Side-chain replacements in a minibinder for PilT

The target was the twitching motility protein PilT from Actinomycetota, possibly a single domain of it.

Target sequence: MSLVLDAGALLAIDRRDRQVGAILRVAQQERIAVRTSPAAVAQVWRHGARQAQLAKILAGVAAPPLDLETGRRLGALLGVAGGSDVVDAHVASLARADDRVLTSDPDDLRDLLDALAVEADVVRV

Starting binder sequence: MREEYEDLSDEEVVRRIVEFLEEQTDEPYSLEEGRAIYEVLRWFKVPGRRRRSGRRLTASLAA

Computed backbone of the complex, before any changes:
Amino acid sequence: MSLVLDAGALLAIDRRDRQVGAILRVAQQERIAVRTSPAAVAQVWRHGARQAQLAKILAGVAAPPLDLETGRRLGALLGVAGGSDVVDAHVASLARADDRVLTSDPDDLRDLLDALAVEADVVRV
Amino acid sequence: MREEYEDLSDEEVVRRIVEFLEEQTDEPYSLEEGRAIYEVLRWFKVPGRRRRSGRRLTASLAA
Repeated sequence: MSLVLDAGALLAIDRRDRQVGAILRVAQQERIAVRTSPAAVAQVWRHGARQAQLAKILAGVAAPPLDLETGRRLGALLGVAGGSDVVDAHVASLARADDRVLTSDPDDLRDLLDALAVEADVVRV
Repeated sequence: MREEYEDLSDEEVVRRIVEFLEEQTDEPYSLEEGRAIYEVLRWFKVPGRRRRSGRRLTASLAA
């Protein structure tokens, strides 16, 4: 089991949301892997000196690249799912079975996970 | 995932979560908050996953 964060979850960390911050502190203590998309980071990262909590959390988060091969897979996924949100598609593609996807918009993520046939849970933040 | 946690009841794990968070943040946490966090992270403690894994599960942190 690992955690996957979308931009809404990253924004919650940046706002110092009590529950999301607590989940990530406990996950770090328990050495639960955490992943996000670099594109989701780009949606919320503006100025690191003003985003100390987000910077601290991101230091322990893996961010697999959106390379050309990944881009092709995400395009195919969006074609099947009928959507156009590349960042959400990348976030969903990082999930494996038994993972938890933390998101502010669970319906969009659920549709993508269903198209991927990945048995991950969606947690609304 | 640790053997220490495998020997503990769900309630004892929740209390340890609350204790950890109170030490890390110097803020009080309720058992209800600790339970919500535990439910997000606990799959390694609940082997009956198949009844839920056949369907997508959405959980809310606002409890």

All structures and outcomes here were computed, and no binding was measured.

Step 1. The binder received phenylalanine in place of Trp43, a second-helix residue that grazed target Arg100, and tryptophan in place of Ala59, whose backbone hydrogen-bonded to target Val122 and Arg124. Computed binding was essentially unchanged, and the starting design remained the parent sequence. In a shifted pose, Phe43 lay against Arg100 and Trp59 against target Glu30, perhaps offsetting the lost hydrogen bonds.

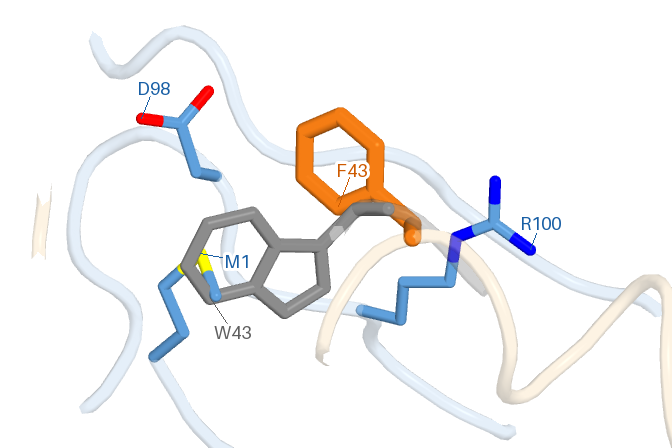
Phenylalanine in place of Trp43 near Met1, Asp98 and Arg100, with the old side chain gray, the new one orange and target residues blue. Here and below, any dashes link polar atoms that lie close in one sampled model; the discussion ignores those that don't recur across predictions.

Step 2. Tryptophan was put in place of first-helix Phe20, which contacted target Arg25, Val26 and Gln29, and tyrosine in place of Arg49, a loop residue without a steady partner. Predicted affinity fell. Trp20 kept the same neighbors and Tyr49 found none, so the contacts did not explain the decline.

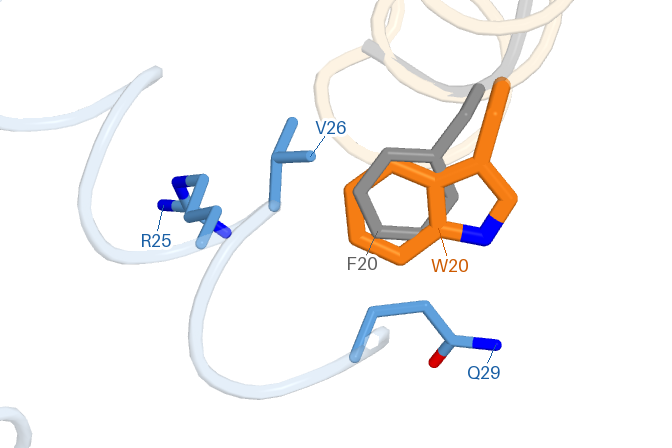
Tryptophan in place of Phe20, with target Arg25, Val26 and Gln29.

Step 3. Proline in place of loop residue Glu27, which formed a salt bridge with target Arg18, was combined with lysine in place of Ala59, whose backbone paired with target Val122 and Arg124. Computed binding went down sharply, and no reliable pose emerged. Proline cannot form that salt bridge and restricts the backbone, although Lys59 may also have contributed.

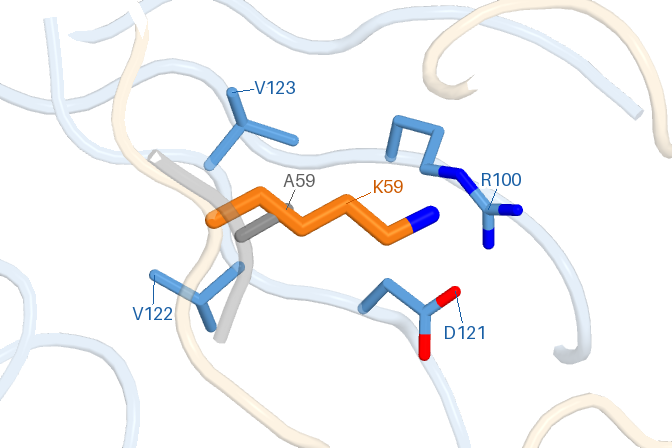
Lysine in place of Ala59, with target Arg100, Asp121, Val122 and Val123.

Step 4. This variant had isoleucine in place of Pro28, whose backbone hydrogen-bonded to target Arg18, and glutamine in place of the unpartnered Arg49. Predicted affinity held level, and the parent sequence was retained. Ile28 kept the hydrogen bond, as a main-chain contact would allow, and Gln49 made no lasting contact.

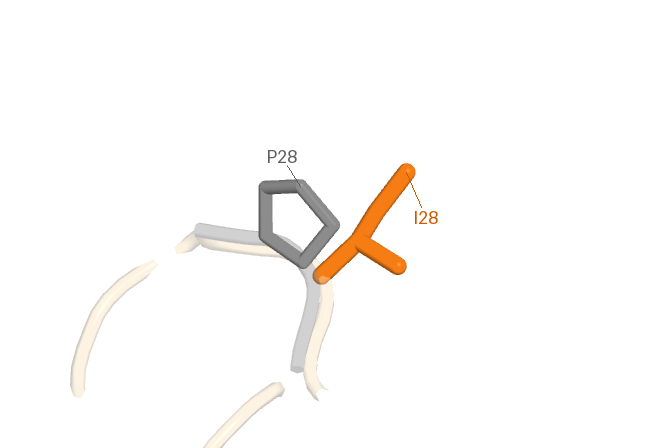
Isoleucine in place of Pro28, with no target residue near enough to draw.

Step 5. Glutamine went in place of Tyr29, a loop residue resting on target Arg18 and Ala22, and valine in place of the backbone-bonded Ala59. The pair was predicted to destabilize the complex, and the pose was uncertain. Loss of the aromatic ring was a plausible cause, but could not be separated from the effect of Val59.

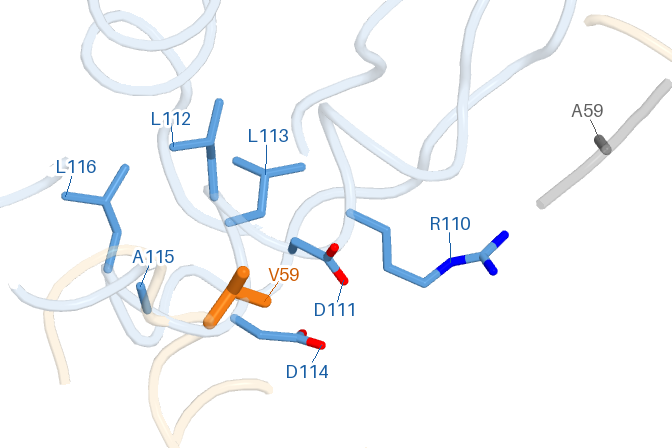
Valine in place of Ala59, overlaid on the parent's pose, with target residues Arg110 through Leu116.

Step 6. Alanine in place of Leu41, which reached from the second helix to target Met1, Leu3, Val26 and Ile32, accompanied phenylalanine in place of Trp43, at the edge of target Arg100. Predicted affinity fell steeply, with no dependable pose. Since Phe43 had been tolerated in step 1, the likelier cause was that alanine left a hydrophobic pocket unfilled.

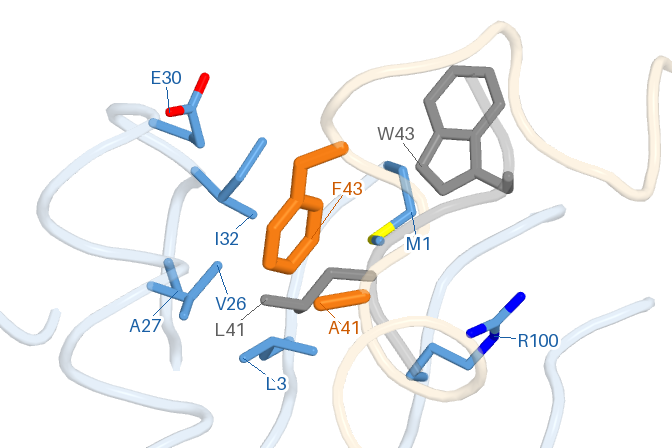
Alanine in place of Leu41 and phenylalanine in place of Trp43, with target Met1, Leu3, Val26, Ala27, Glu30, Ile32 and Arg100.

Step 7. Leucine was placed at two positions: in place of Phe20, against target Arg25, Val26 and Gln29, and in place of second-helix Ile37, against target Ala22, Ile23 and Val26. Computed binding went down by a wide margin, and the binder could not be positioned with confidence. Both sites stayed hydrophobic, suggesting that shape mattered at one or both.

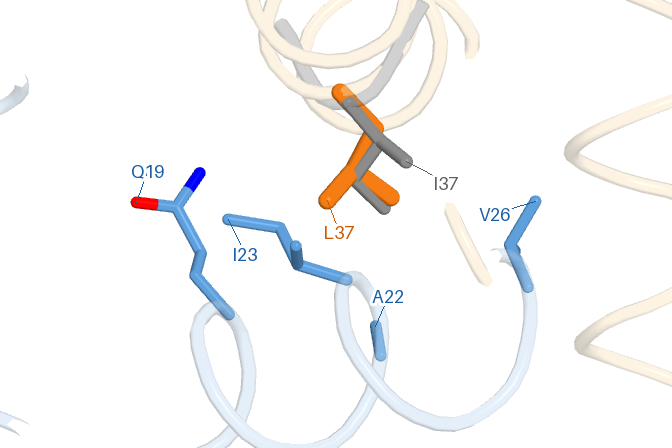
Leucine in place of Ile37, with target Gln19, Ala22, Ile23 and Val26.

Step 8. The replacements were lysine in place of Thr25, a first-helix residue touching target Arg25, and serine in place of the unpartnered Arg49. Predicted affinity fell. Neither new residue held a contact, and binder Leu21 lost Arg25, although binder Asp26 gained a salt bridge to it. Repulsion between lysine and the target arginine may have been responsible.

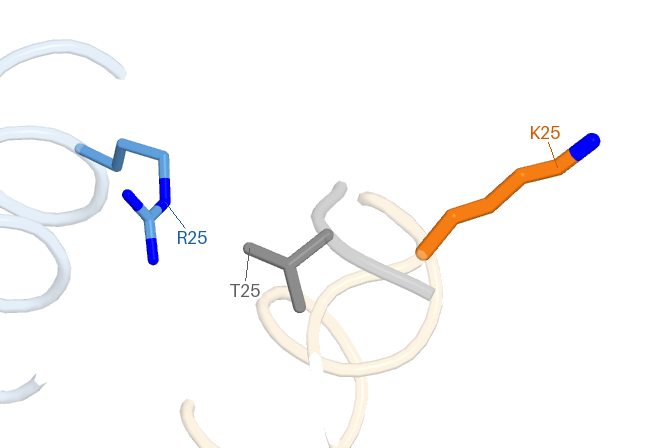
Lysine in place of Thr25, with target Arg25.

Step 9. Phenylalanine in place of loop residue Tyr5, which touched target Glu30, was paired with leucine in place of Ile37, over target Ala22, Ile23 and Val26. This was predicted to destabilize the complex severely, and no trustworthy pose was found. Leu37 was shared with step 7, which suggested, without isolating it, that leucine's branching fitted this surface poorly.

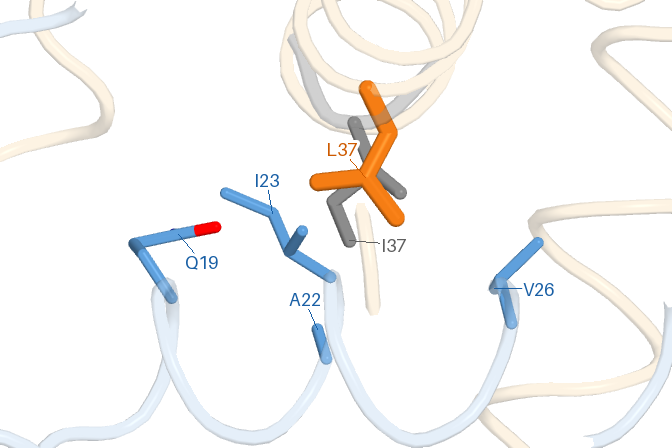
Leucine in place of Ile37, beside target Gln19, Ala22, Ile23 and Val26.

Step 10. The binder received tryptophan in place of Tyr29, on target Arg18 and Ala22, and proline in place of Trp43, which grazed target Arg100. Computed binding went up substantially, and this variant became the parent sequence. Trp29 kept both partners, while Pro43 still only brushed Arg100. The pose shifted: binder Leu41 exchanged target Met1 for Ile23, Arg42 made a backbone hydrogen bond to Arg100, and Phe44 reached target Asp98. A broader ring over Arg18, a helix end reshaped by proline, or both could account for the gain.

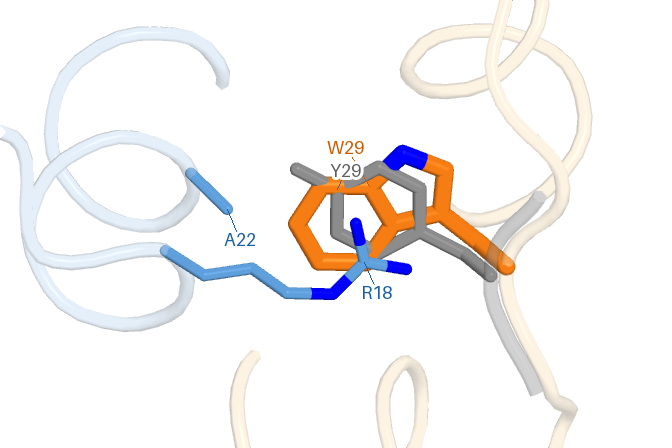
Tryptophan in place of Tyr29, with target Arg18 and Ala22.

Step 11. Glutamine was put in place of Glu27, salt-bridged to target Arg18, and alanine in place of second-helix Glu39, marginally in contact with target Arg100. Predicted affinity hardly moved, and the parent sequence stood. Gln27 hydrogen-bonded to Arg18, so a neutral polar group appeared sufficient there, and Ala39 remained peripheral.

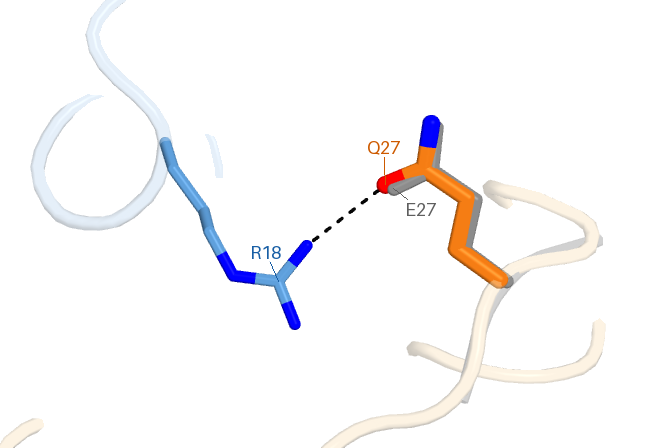
Glutamine in place of Glu27, with target Arg18.

Step 12. Valine in place of Ile37, over target Ala22, Ile23 and Val26, was combined with methionine in place of Lys45, a loop residue without a stable contact. The combination was predicted to stabilize the complex and was carried forward as the parent sequence. Val37 kept all three partners, and Met45 reached target Val26 and Glu30. In the shifted pose, binder Glu39 took over from Arg42 in hydrogen-bonding to Arg100, and Phe44 left Asp98 and gained Met1. Methionine probably added nonpolar packing, while valine preserved the branching of isoleucine; their separate effects were unresolved.

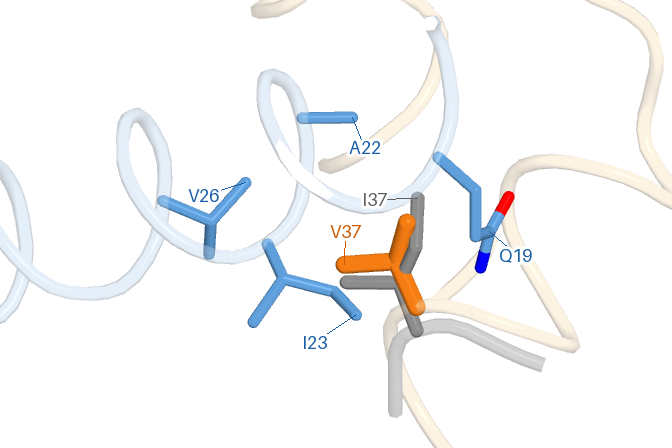
Valine in place of Ile37, with target Gln19, Ala22, Ile23 and Val26.

Step 13. Glutamate went in place of Leu41, now against target Leu3, Ile23, Val26 and Ala27, and lysine in place of loop residue Arg56, against target Glu30 and Arg31. Predicted affinity fell markedly. The pose changed, with Glu41 losing Leu3 but hydrogen-bonding to the Ala27 backbone, and Lys56 forming a salt bridge with target Asp114. These polar contacts probably could not repay the cost of burying a carboxylate among hydrophobic residues.

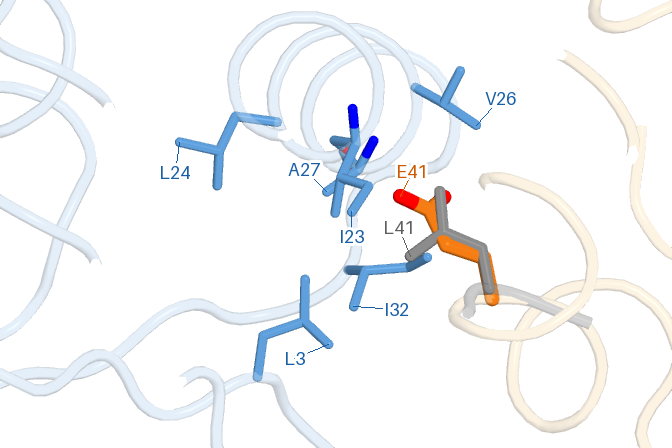
Glutamate in place of Leu41, with target Leu3, Ile23, Leu24, Val26, Ala27 and Ile32.

Step 14. This variant had aspartate in place of first-helix Ile17, which touched target Val26, and tryptophan in place of second-helix Phe44, which contacted target Met1, Ser2, Leu3, Ile32 and Arg100. Computed binding went down greatly. Trp44 retained those neighbors, whereas Asp17 lost Val26. A charge at this nonpolar position may have disturbed both the interface and the binder's fold, though crowding by tryptophan was not excluded.

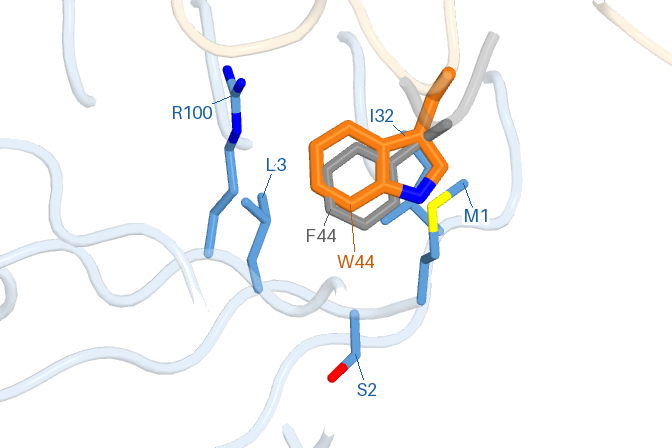
Tryptophan in place of Phe44, with target Met1, Ser2, Leu3, Ile32 and Arg100.

Step 15. Glutamate in place of Trp29, on target Arg18 and Ala22, accompanied lysine in place of Thr58, a third-helix residue with no steady partner. Predicted affinity fell. Glu29 formed a salt bridge with Arg18 but lost Ala22, Lys58 stayed unengaged, and the shifted pose separated binder Thr25 from target Arg25. Together with step 5, this suggested that an aromatic face served better here than a polar or charged group.

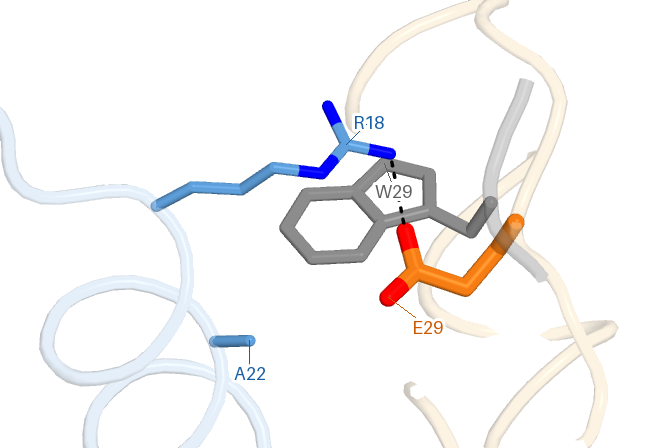
Glutamate in place of Trp29, with target Arg18 and Ala22.

Step 16. Aspartate was put in place of Glu39 and phenylalanine in place of Val40; both old residues made backbone hydrogen bonds to target Arg100, and Val40 also touched target Ile23. These replacements were predicted to destabilize the complex. Phe40 added target Leu3, Leu102 and Val123, but Asp39 lost its bond, binder Leu41 lost Leu3, and Pro43 lost Arg100. The ring may have displaced its neighbors, or aspartate may have weakened the helix.

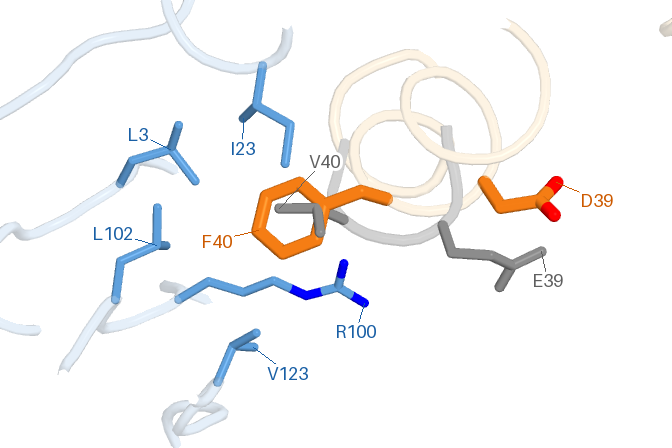
Phenylalanine in place of Val40 and aspartate in place of Glu39, with target Leu3, Ile23, Arg100, Leu102 and Val123.

Step 17. The replacements were valine in place of Ile17, beside target Val26, and aspartate in place of Leu41, against target Leu3, Ile23, Val26 and Ala27. Computed binding went down heavily. Val17 scarcely reached Val26, and Asp41 touched only Val26 and Ile32, while a shifted pose gave binder Ala59 and Leu61 backbone bonds to target Arg124. As in steps 6 and 13, removing leucine from the hydrophobic pocket was the likely main cause.

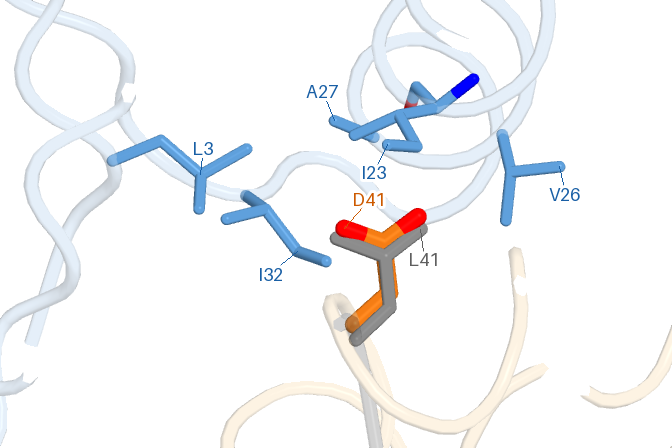
Aspartate in place of Leu41, with target Leu3, Ile23, Val26, Ala27 and Ile32.

Step 18. Alanine in place of Val37, over target Ala22, Ile23 and Val26, was paired with tryptophan in place of Pro43, against target Arg100. Predicted affinity fell. The pose moved, leaving Ala37 in faint contact with target Gln19 and Ile23, and Trp43 with Met1 and Arg100; binder Arg50 gained a salt bridge to target Asp98. Alanine was probably too small for its site, although undoing the proline may also have mattered.

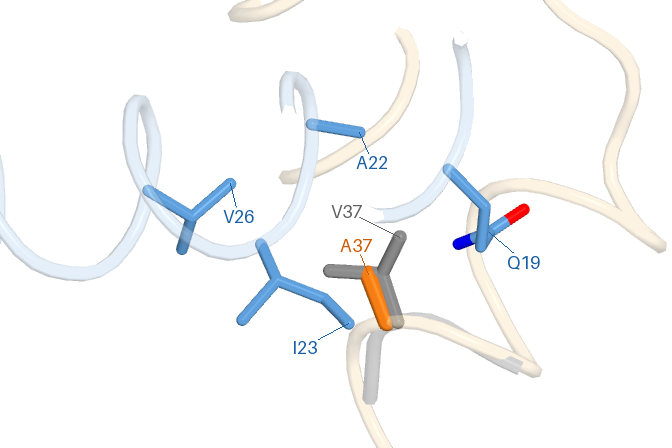
Alanine in place of Val37, with target Gln19, Ala22, Ile23 and Val26.

The best design was that of step 12, carrying Trp29, Val37, Pro43 and Met45. Its modelled interface was confident, and its predicted affinity was far above that of the starting binder.

Final binder sequence: MREEYEDLSDEEVVRRIVEFLEEQTDEPWSLEEGRAVYEVLRPFMVPGRRRRSGRRLTASLAA

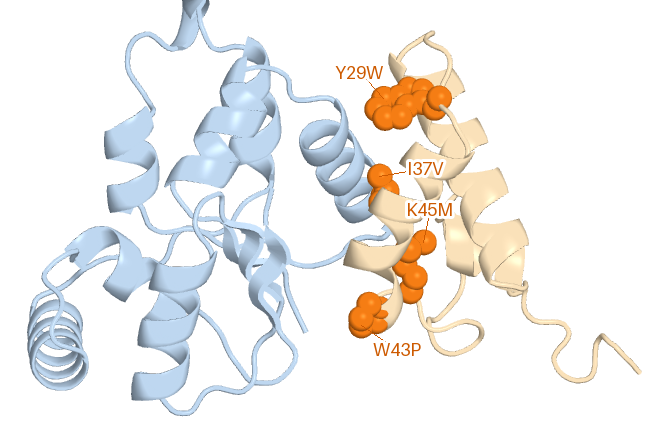
The final complex, with the target pale blue, the binder pale orange and side chains differing from the start as orange spheres.

The predictions favored close nonpolar coverage of the target helix bearing Ala22, Ile23 and Val26, extending to Leu3 and Ile32. On the binder, this meant leucine at 41, valine or isoleucine at 37, and a small side chain at 40, flanked by Ile17, Phe20, Leu21, Phe44 and Met45. Around target Arg18, they favored an aromatic residue at binder position 29 and a hydrogen-bond acceptor at 27, with Glu33 supplying a salt bridge. Target Arg100 was held by backbone hydrogen bonds from binder residues 39 and 40, with Pro43 alongside.

Because replacements came in pairs, individual assignments remained inferences. The predictions disfavored variants with alanine or an acid at binder position 41, leucine or alanine at 37, aspartate at 17, proline at 27, lysine facing target Arg25, or larger rings at 20, 40 and 44. New salt bridges did not restore computed binding where nonpolar packing was lost.